Biochemist: Which surface does this minibinder cover on its target, a glycosyltransferase family 2 protein from Acinetobacter baumannii?

The target sequence is: MRSLVTVIVPMYNEEKKVALCVDVLKKQTNQNFDVIFINDGSTDNTVKILKECLGLDTYFNYKIITQENQGAAAARENGIQQADTDFVMIFDCDDKISNNYIDEILNICEKK

The 93-residue starting binder is: QRRRRRILIIIHLFYRRRRGRRQYFLSLRRIEEDEDGDIVVELEVFITITIDEDGEFELNPYPRPNNGDEADEALADLIAIALEIAAVLIEQQ

Computed backbone of the complex, before any changes:
Amino acid sequence: MRSLVTVIVPMYNEEKKVALCVDVLKKQTNQNFDVIFINDGSTDNTVKILKECLGLDTYFNYKIITQENQGAAAARENGIQQADTDFVMIFDCDDKISNNYIDEILNICEKK
Amino acid sequence: QRRRRRILIIIHLFYRRRRGRRQYFLSLRRIEEDEDGDIVVELEVFITITIDEDGEFELNPYPRPNNGDEADEALADLIAIALEIAAVLIEQQ
């Protein structure tokens, strides 16, 4: 089944937050979405921790794209250009959403 | 086959807490590309949602007018989506 929404997660030196960020996405009650993690040239353990958090129990589709550090706006735009869905959401590692937020977004998108 | 006109909607939500008040900043962009990939519509709607310590909320939408007469329908659609998302955020409080 093809996803309607791609979640863009820009990251630069987020080693302290990335585990919680992945946990928030894994706890969404609806997992029918794609994720693009944009690593903006992190110099800490962000990518290592990200990969450790993503495992066989990850039910959303994802890819990890690394770019040289160009700042959050450039990372967001890179993620947007890589997405092939009609809807894109930007999700920063410190964003706060409920467990049913993406399900509600999907319900809105399905009506459009 | 997929070279028809493309409509892309980008949802950006970010959150701030200050002095016991909570704010959501919700930005939606609508981008329409023609068959050649040229951007023919670009619209943005911005909603600030402020929730005070008593749980009372205030919505401050900022529609960006465009030069389009019939583009008003695309703007209206974008505003409607933004308001639906805002309602979700408010109800989750």
């Amino acid at each position: 089944m093809r996803s309607l929404v791609t979640v863009i997660v820009p990251m630069y030196n987020e080693e302290k937050k990335v585990a919680l960020c992945v946990d928030v996405l894994k706890k969404q009650t609806n997992q029918n979405f794609d994720v693009i993690f944009i690593n903006d040239g992190s110099t800490d353990n962000t990518v290592k921790i990200l990969k450790e958090c993503l495992g066989l129990d990850t039910y959303f589709n994802y890819k990890i794209i690394t770019q040289e550090n160009q700042g959050a706006a450039a990372a967001r735009e890179n993620g947007i250009q890589q997405a092939d869905t009609d809807f894109v959401m930007i999700f920063d590692c410190d964003d706060k959403i409920s467990n049913n937020y993406i399900d509600e977004i999907l319900n809105i998108c399905e009506k459009k | 086959q997929r070279r028809r006109r493309r409509i892309l909607i980008i949802i950006h939500l970010f959150y701030r807490r200050r002095r016991g008040r909570r704010q959501y900043f919700l930005s939606l962009r609508r981008i329409e590309e023609d068959e050649d990939g040229d951007i023919v519509v670009e619209l943005e709607v911005f909603i600030t949602i402020t929730i005070d310590e008593d749980g009372e909320f205030e919505l401050n939408p900022y529609p960006r007018p465009n030069n389009g007469d019939e583009a008003d329908e695309a703007l209206a659609d974008l505003i409607a989506i933004a308001l639906e998302i805002a309602a979700v955020l408010i109800e989750q409080q």

Structural biologist: It covers a strand and the helices flanking it. The binder's first strand pairs with the backbone of target D86, V88 and I90, its helix lies against target Y101, E104, I105, I108 and K112, and its second strand reaches target E77. All structures and binding outcomes here are computed predictions, not measurements.

Biochemist: What comes of the first step, with binder mutations R2Q, H12Y, L89M and Q92K?

Structural biologist: A much weaker binder is expected. Originally, binder H12 rests against target R76 and I90, L89 meets target Y101, and Q92 hydrogen-bonds to target S98 and N100. The variant cannot be placed reliably, so the cause is unclear. The start remains the working design.

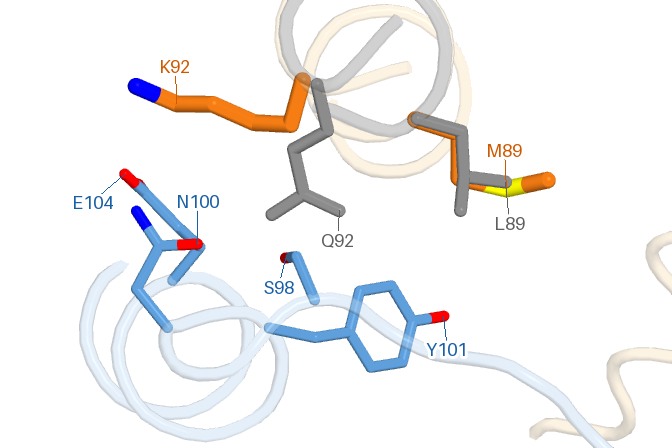
Binder Q92K and L89M near target S98, N100 and Y101, with old side chains gray, new ones orange and target residues blue. In every panel, a dashed line is a polar contact in that particular model; the discussion ignores those that don't recur across predictions.

Biochemist: What about R6L, I9K, R29I and E84D?

Structural biologist: This too is expected to bind far more weakly, with no dependable pose. It removes binder R29's salt bridge to target E77 and R6's hydrogen bonds to the target backbone, shortens the acid facing target K112, and puts a charge by target F87. Any of these could matter.

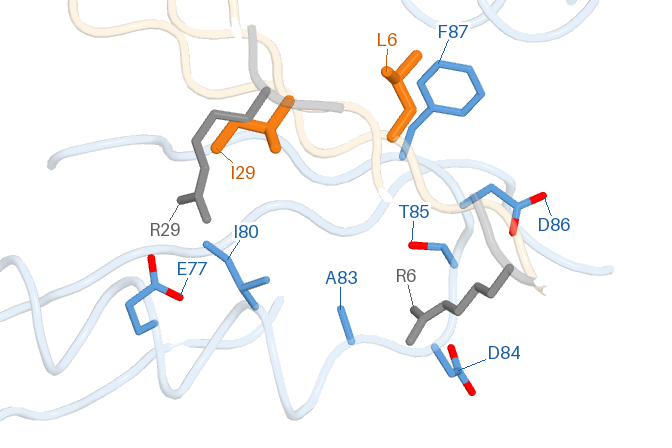
Binder R6L and R29I laid onto the earlier pose, near target E77, A83 and T85.

Biochemist: And L8V with V88A?

Structural biologist: Expect a much weaker binder. Binder L8 lies against target D86 and V88, and the binder's own V88 against target E104. Both side chains shrink, which may cost packing, but no trustworthy complex emerges to show it.

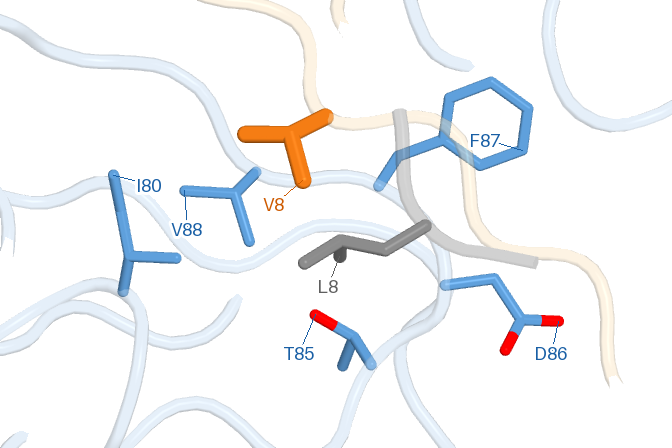
Binder L8V laid onto the earlier pose, near target D86 and V88.

Biochemist: How do R6H and I85M fare?

Structural biologist: Predicted binding is far weaker, and the placement is uncertain. Histidine may not reach the backbone of target A83 and T85 as arginine does, and flexible methionine may fit target I105 less well than isoleucine.

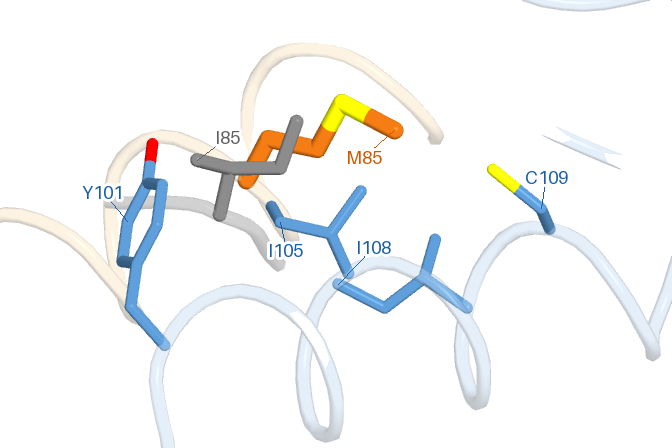
Binder I85M among target Y101, I105, I108 and C109.

Biochemist: What follows from R2S, I11T, I81L and V88A?

Structural biologist: The variant is expected to be much weaker. Binder I11 pairs with the backbone of target V88 and I90 and touches target M89, whereas threonine only grazes target I90. Binder A88 hardly reaches the target helix, and L13 loses target Y101, although L81 keeps target K112. Both strand and helix appear to loosen.

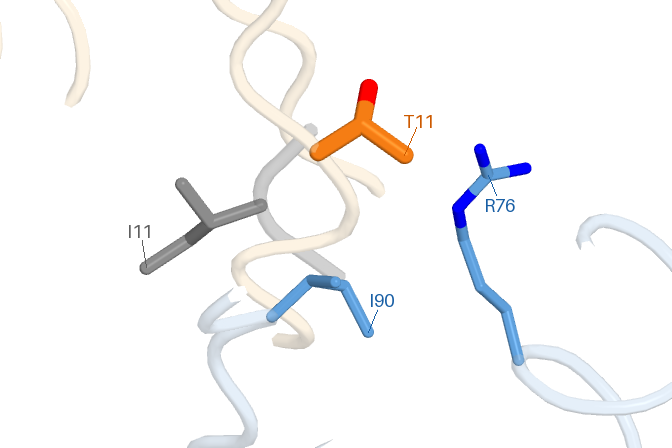
Binder I11T near target R76 and I90, with the old binder laid onto the new pose.

Biochemist: What about L8V with I9T?

Structural biologist: That is expected to be a stronger binder, and it becomes the working design. Binder T9 keeps the backbone pairing and the contact with target F87, while V8 holds target V88 but leaves D86. Binder I81 gains target F87, R6 trades the backbone of target T85 for that of I80, and I11 loses target M89. Valine and threonine are beta-branched and suit strands, which may help the pairing settle. Evidently L8V can be accommodated in this company.

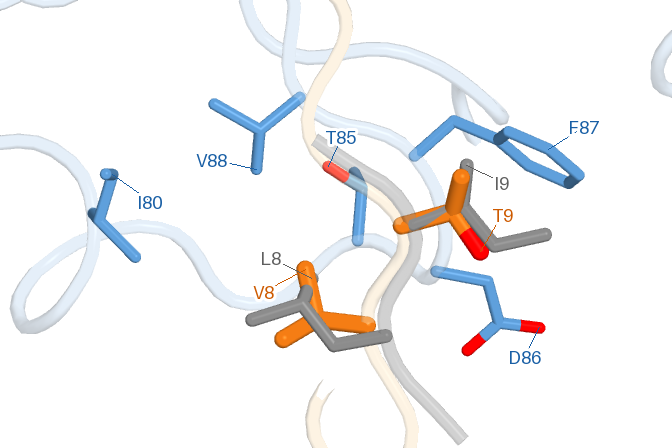
Binder I9T and L8V beside target D86, F87 and V88.

Biochemist: On that background, what do R29L and Q92N do?

Structural biologist: They give a far weaker predicted binder, without a reliable pose. Leucine cannot form the salt bridge to target E77, and asparagine has less reach than glutamine toward the target loop around S98.

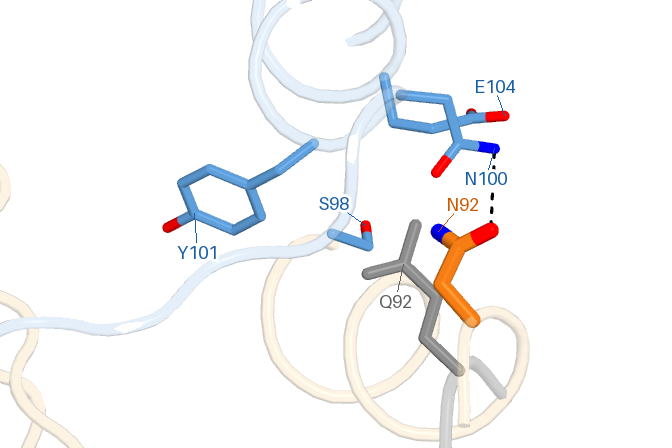
Binder Q92N near target S98, N100 and Y101.

Biochemist: And I7R with T9S?

Structural biologist: Weaker binding is expected. Binder position 7 only brushes target D86 either way, and serine keeps threonine's partners. Binder I10 loses target V88, while Q92 settles against target S98. Losing beta-branching may loosen the strand, though the contacts explain little.

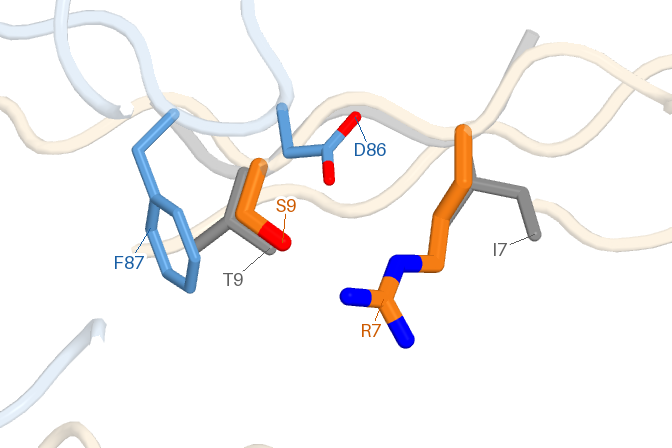
Binder T9S and I7R beside target D86 and F87.

Biochemist: How does the step with R29T and I81K turn out?

Structural biologist: It is expected to yield a weaker binder. The salt bridge to target E77 disappears, and binder I10 again loses target V88. Binder K81 keeps target F87 but exchanges target K112 for I108, perhaps because the lysines repel.

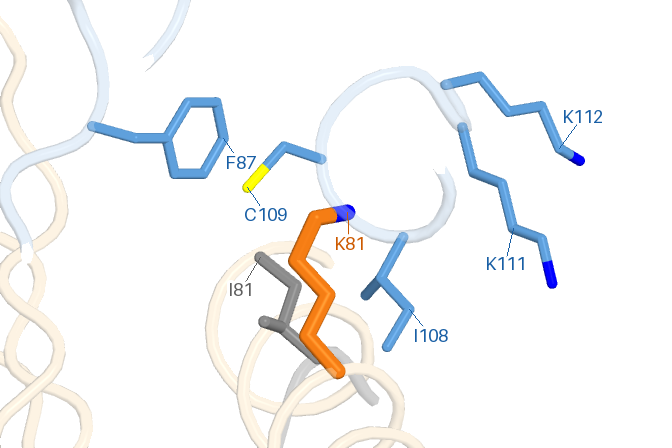
Binder I81K among target F87, I108 and K112.

Biochemist: What about D77I and A80L?

Structural biologist: Predicted binding is essentially unchanged, so the working design stays. Binder D77's salt bridge to target K112 goes, L80 finds no lasting partner, and I81 leaves target F87. That salt bridge seems dispensable here.

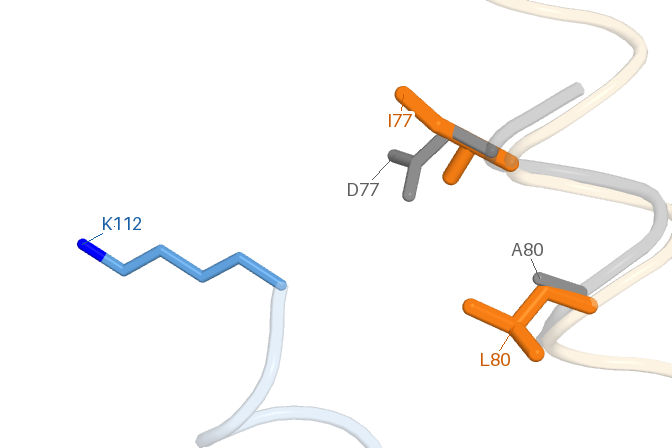
Binder A80L and D77I near target K112.

Biochemist: And T9I, D38E, I81L and V88L?

Structural biologist: A much weaker binder is predicted. The strand slips by two residues: binder I7 takes over T9's pairing with target D86 and V88, and I9 moves to target V88 and I90. Binder I10 loses target I80 and V88, and L81 loses target F87. Binder L88 touches more of the target helix, apparently without compensating.

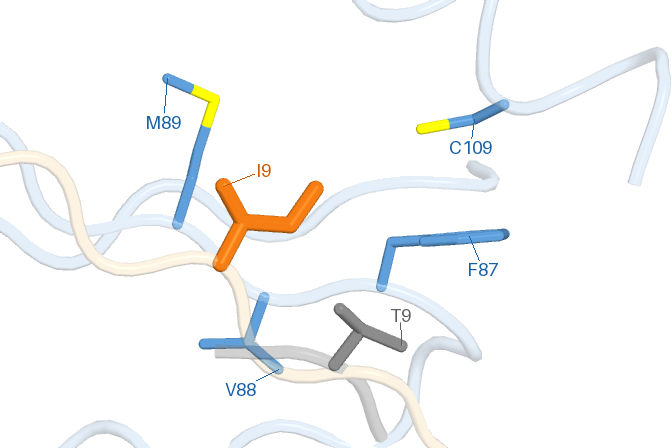
Binder T9I near target F87, V88 and M89, with the old binder laid onto the new pose.

Biochemist: What happens with Y15E, Y24I, E35P and I81F?

Structural biologist: This is expected to be a stronger binder, and all four mutations enter the working design. Binder F81 keeps target F87 and K112 and adds I108, so the larger ring plausibly fills that hydrophobic patch better. Binder E33 also gains a hydrogen bond to target Q81, and Q92 rests on target S98. The other mutated positions make no lasting contact but could contribute indirectly.

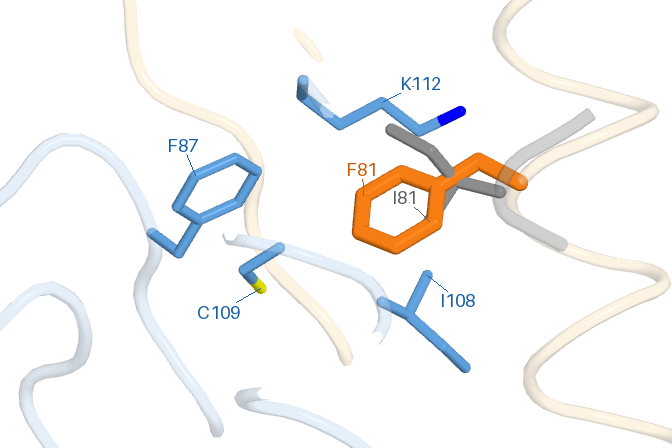
Binder I81F among target F87, I108 and K112.

Biochemist: What do R3L, R29K, E33V and Q92E bring?

Structural biologist: Expected binding weakens. Binder K29 keeps the positive charge yet loses target E77, suggesting that arginine's reach or shape matters. Valine gives up the hydrogen bond to target Q81. Binder E92 still contacts target S98 but no longer bonds to its backbone, perhaps because glutamate lacks glutamine's donor group.

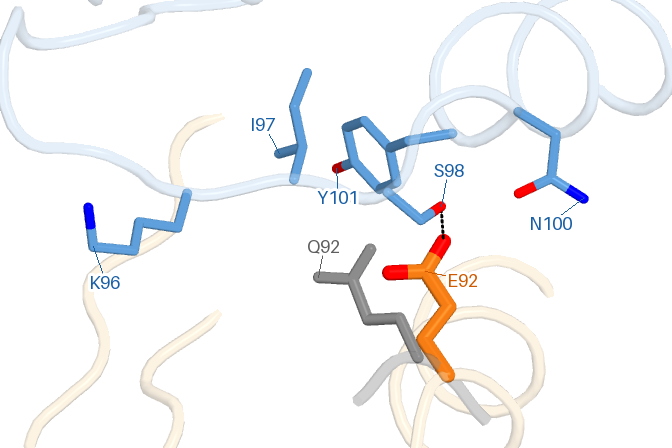
Binder Q92E near target I97, S98 and Y101.

Biochemist: And V8K with Q92N?

Structural biologist: The pair is expected to make a weaker binder. Binder K8 abandons packing against target V88 and bonds to the backbone of target I80 and A83, possibly competing with binder R6, which loses I80. The shorter N92 only skims target S98, and binder E33 loses target Q81.

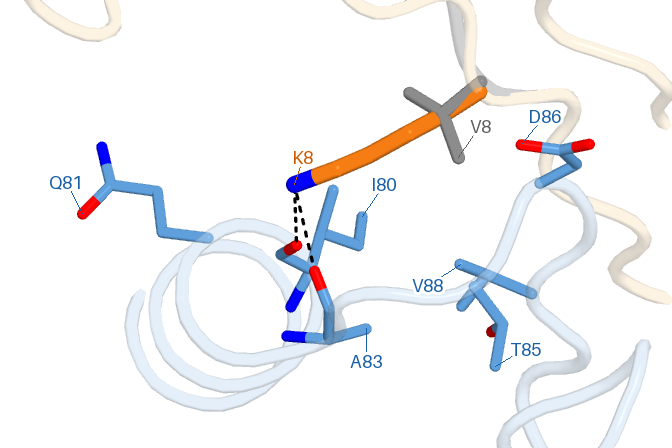
Binder V8K near target I80, A83 and V88.

Biochemist: How about T9I, H12R, E33Q and V88A?

Structural biologist: The prediction is a weaker binder, in a shifted pose. Binder R12 forms a salt bridge with target D92 but loses histidine's packing against target R76 and I90. Binder Q33 leaves target Q81, and A88 leaves target Y101. The strand slips as it did with T9I before, so threonine may help set the register, although the starting design holds that register with I9.

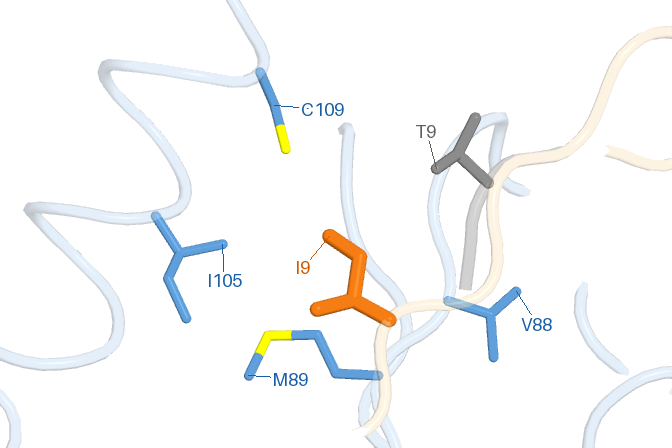
Binder T9I near target V88 and M89, with the old binder laid onto the new pose.

Biochemist: What comes of L13M and L89I?

Structural biologist: A stronger binder is expected, and both mutations are carried forward. Binder I89 meets target Y101 as leucine did, while M13 exchanges packing on that ring for glancing contact with target D95, I97 and Y101. Binder E33's hydrogen bond to target Q81 goes too. The contacts do not explain this gain.

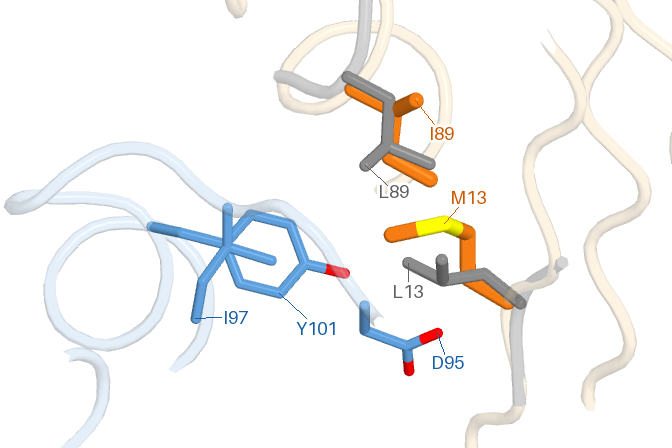
Binder L13M and L89I near target D95, I97 and Y101.

Biochemist: And R6I, R29S, F81Y and I85P?

Structural biologist: Binding is expected to be far weaker, and no convincing pose remains. The arginines that held the target backbone and target E77 are gone. Proline also replaces the residue facing target I105 and, lacking a backbone amide hydrogen, may disrupt the binder helix.

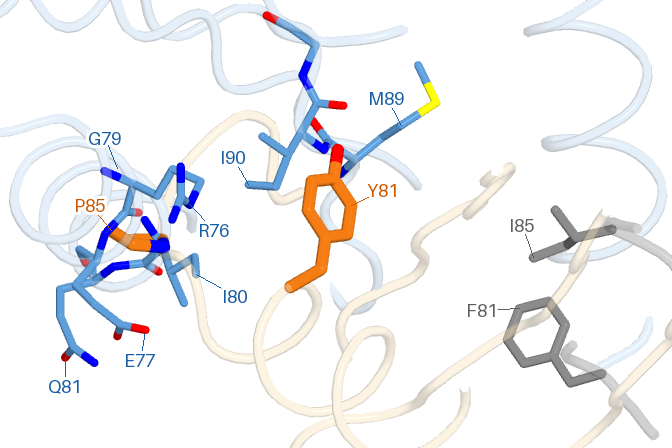
Binder F81Y and I85P laid onto the earlier pose, with target R76, E77, I80 and I90.

Biochemist: What about R6Y, I11V, E33N and E84K?

Structural biologist: That step is expected to give a much weaker binder. The pose shifts, with binder Y6 taking the pairing with target D86 and V88, and V11 losing steady contact. Binder K84 still touches target I108, but the reversed charge cannot bridge to target K112.

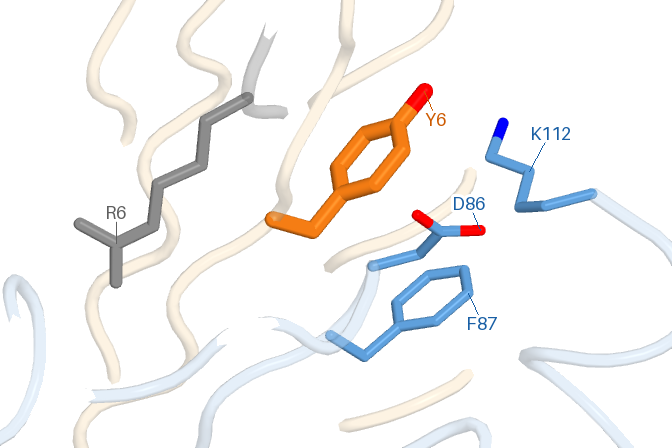
Binder R6Y near target D86, F87 and K112, with the old binder laid onto the new pose.

Biochemist: And R6L, I7V, V8A and E84A?

Structural biologist: Expect a weaker binder, so the working design stands. Leucine loses R6's hydrogen bonds to the target backbone, binder A8 no longer packs against target V88, and A84 keeps target I108 without the salt bridge to K112. Binder V7 stays peripheral, while F81 loses target K112 and I89 loses target Y101. These losses probably add up.

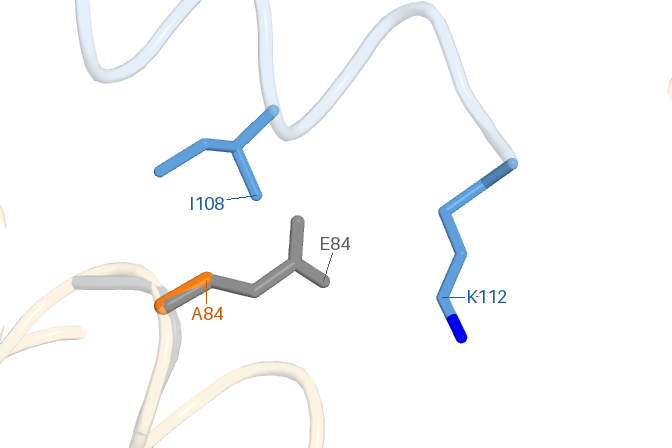
Binder E84A beside target I108 and K112.

Biochemist: Which design comes out best overall?

Structural biologist: The one carrying L8V, I9T, L13M, Y15E, Y24I, E35P, I81F and L89I. It is expected to be a far stronger binder than the start, and its interface is predicted with confidence.

Its sequence is: QRRRRRIVTIIHMFERRRRGRRQIFLSLRRIEEDPDGDIVVELEVFITITIDEDGEFELNPYPRPNNGDEADEALADLIAFALEIAAVIIEQQ

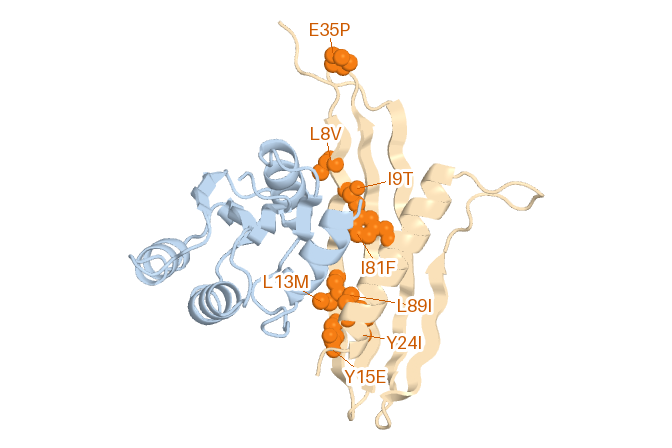
The final complex, with the target pale blue, the binder pale orange and side chains that differ from the start as orange spheres.

Biochemist: So what does this target want from a binder?

Structural biologist: The predictions favor a strand held in register, with binder T9 and I11 pairing along target D86, V88 and I90. Beta-branched V8 and I10 supply hydrophobic packing beside them, and H12 lies against target R76 and I90. On the binder helix, they favor an aromatic ring at 81 against target F87 and I108, and branched hydrophobic residues at 85, 88 and 89 over target I105, E104 and Y101.

Around that core, long polar side chains are preferred: binder R6 for the backbone of target I80 and A83, R29 for target E77, E84 for target K112, and Q92 for target S98. Because the mutations come in groups, each preference is an inference. The predictions argue against replacing those polar anchors, shrinking binder 88 to alanine, putting lysine at binder 8, 9 or 81, placing proline in the helix, or letting the strand slide out of register.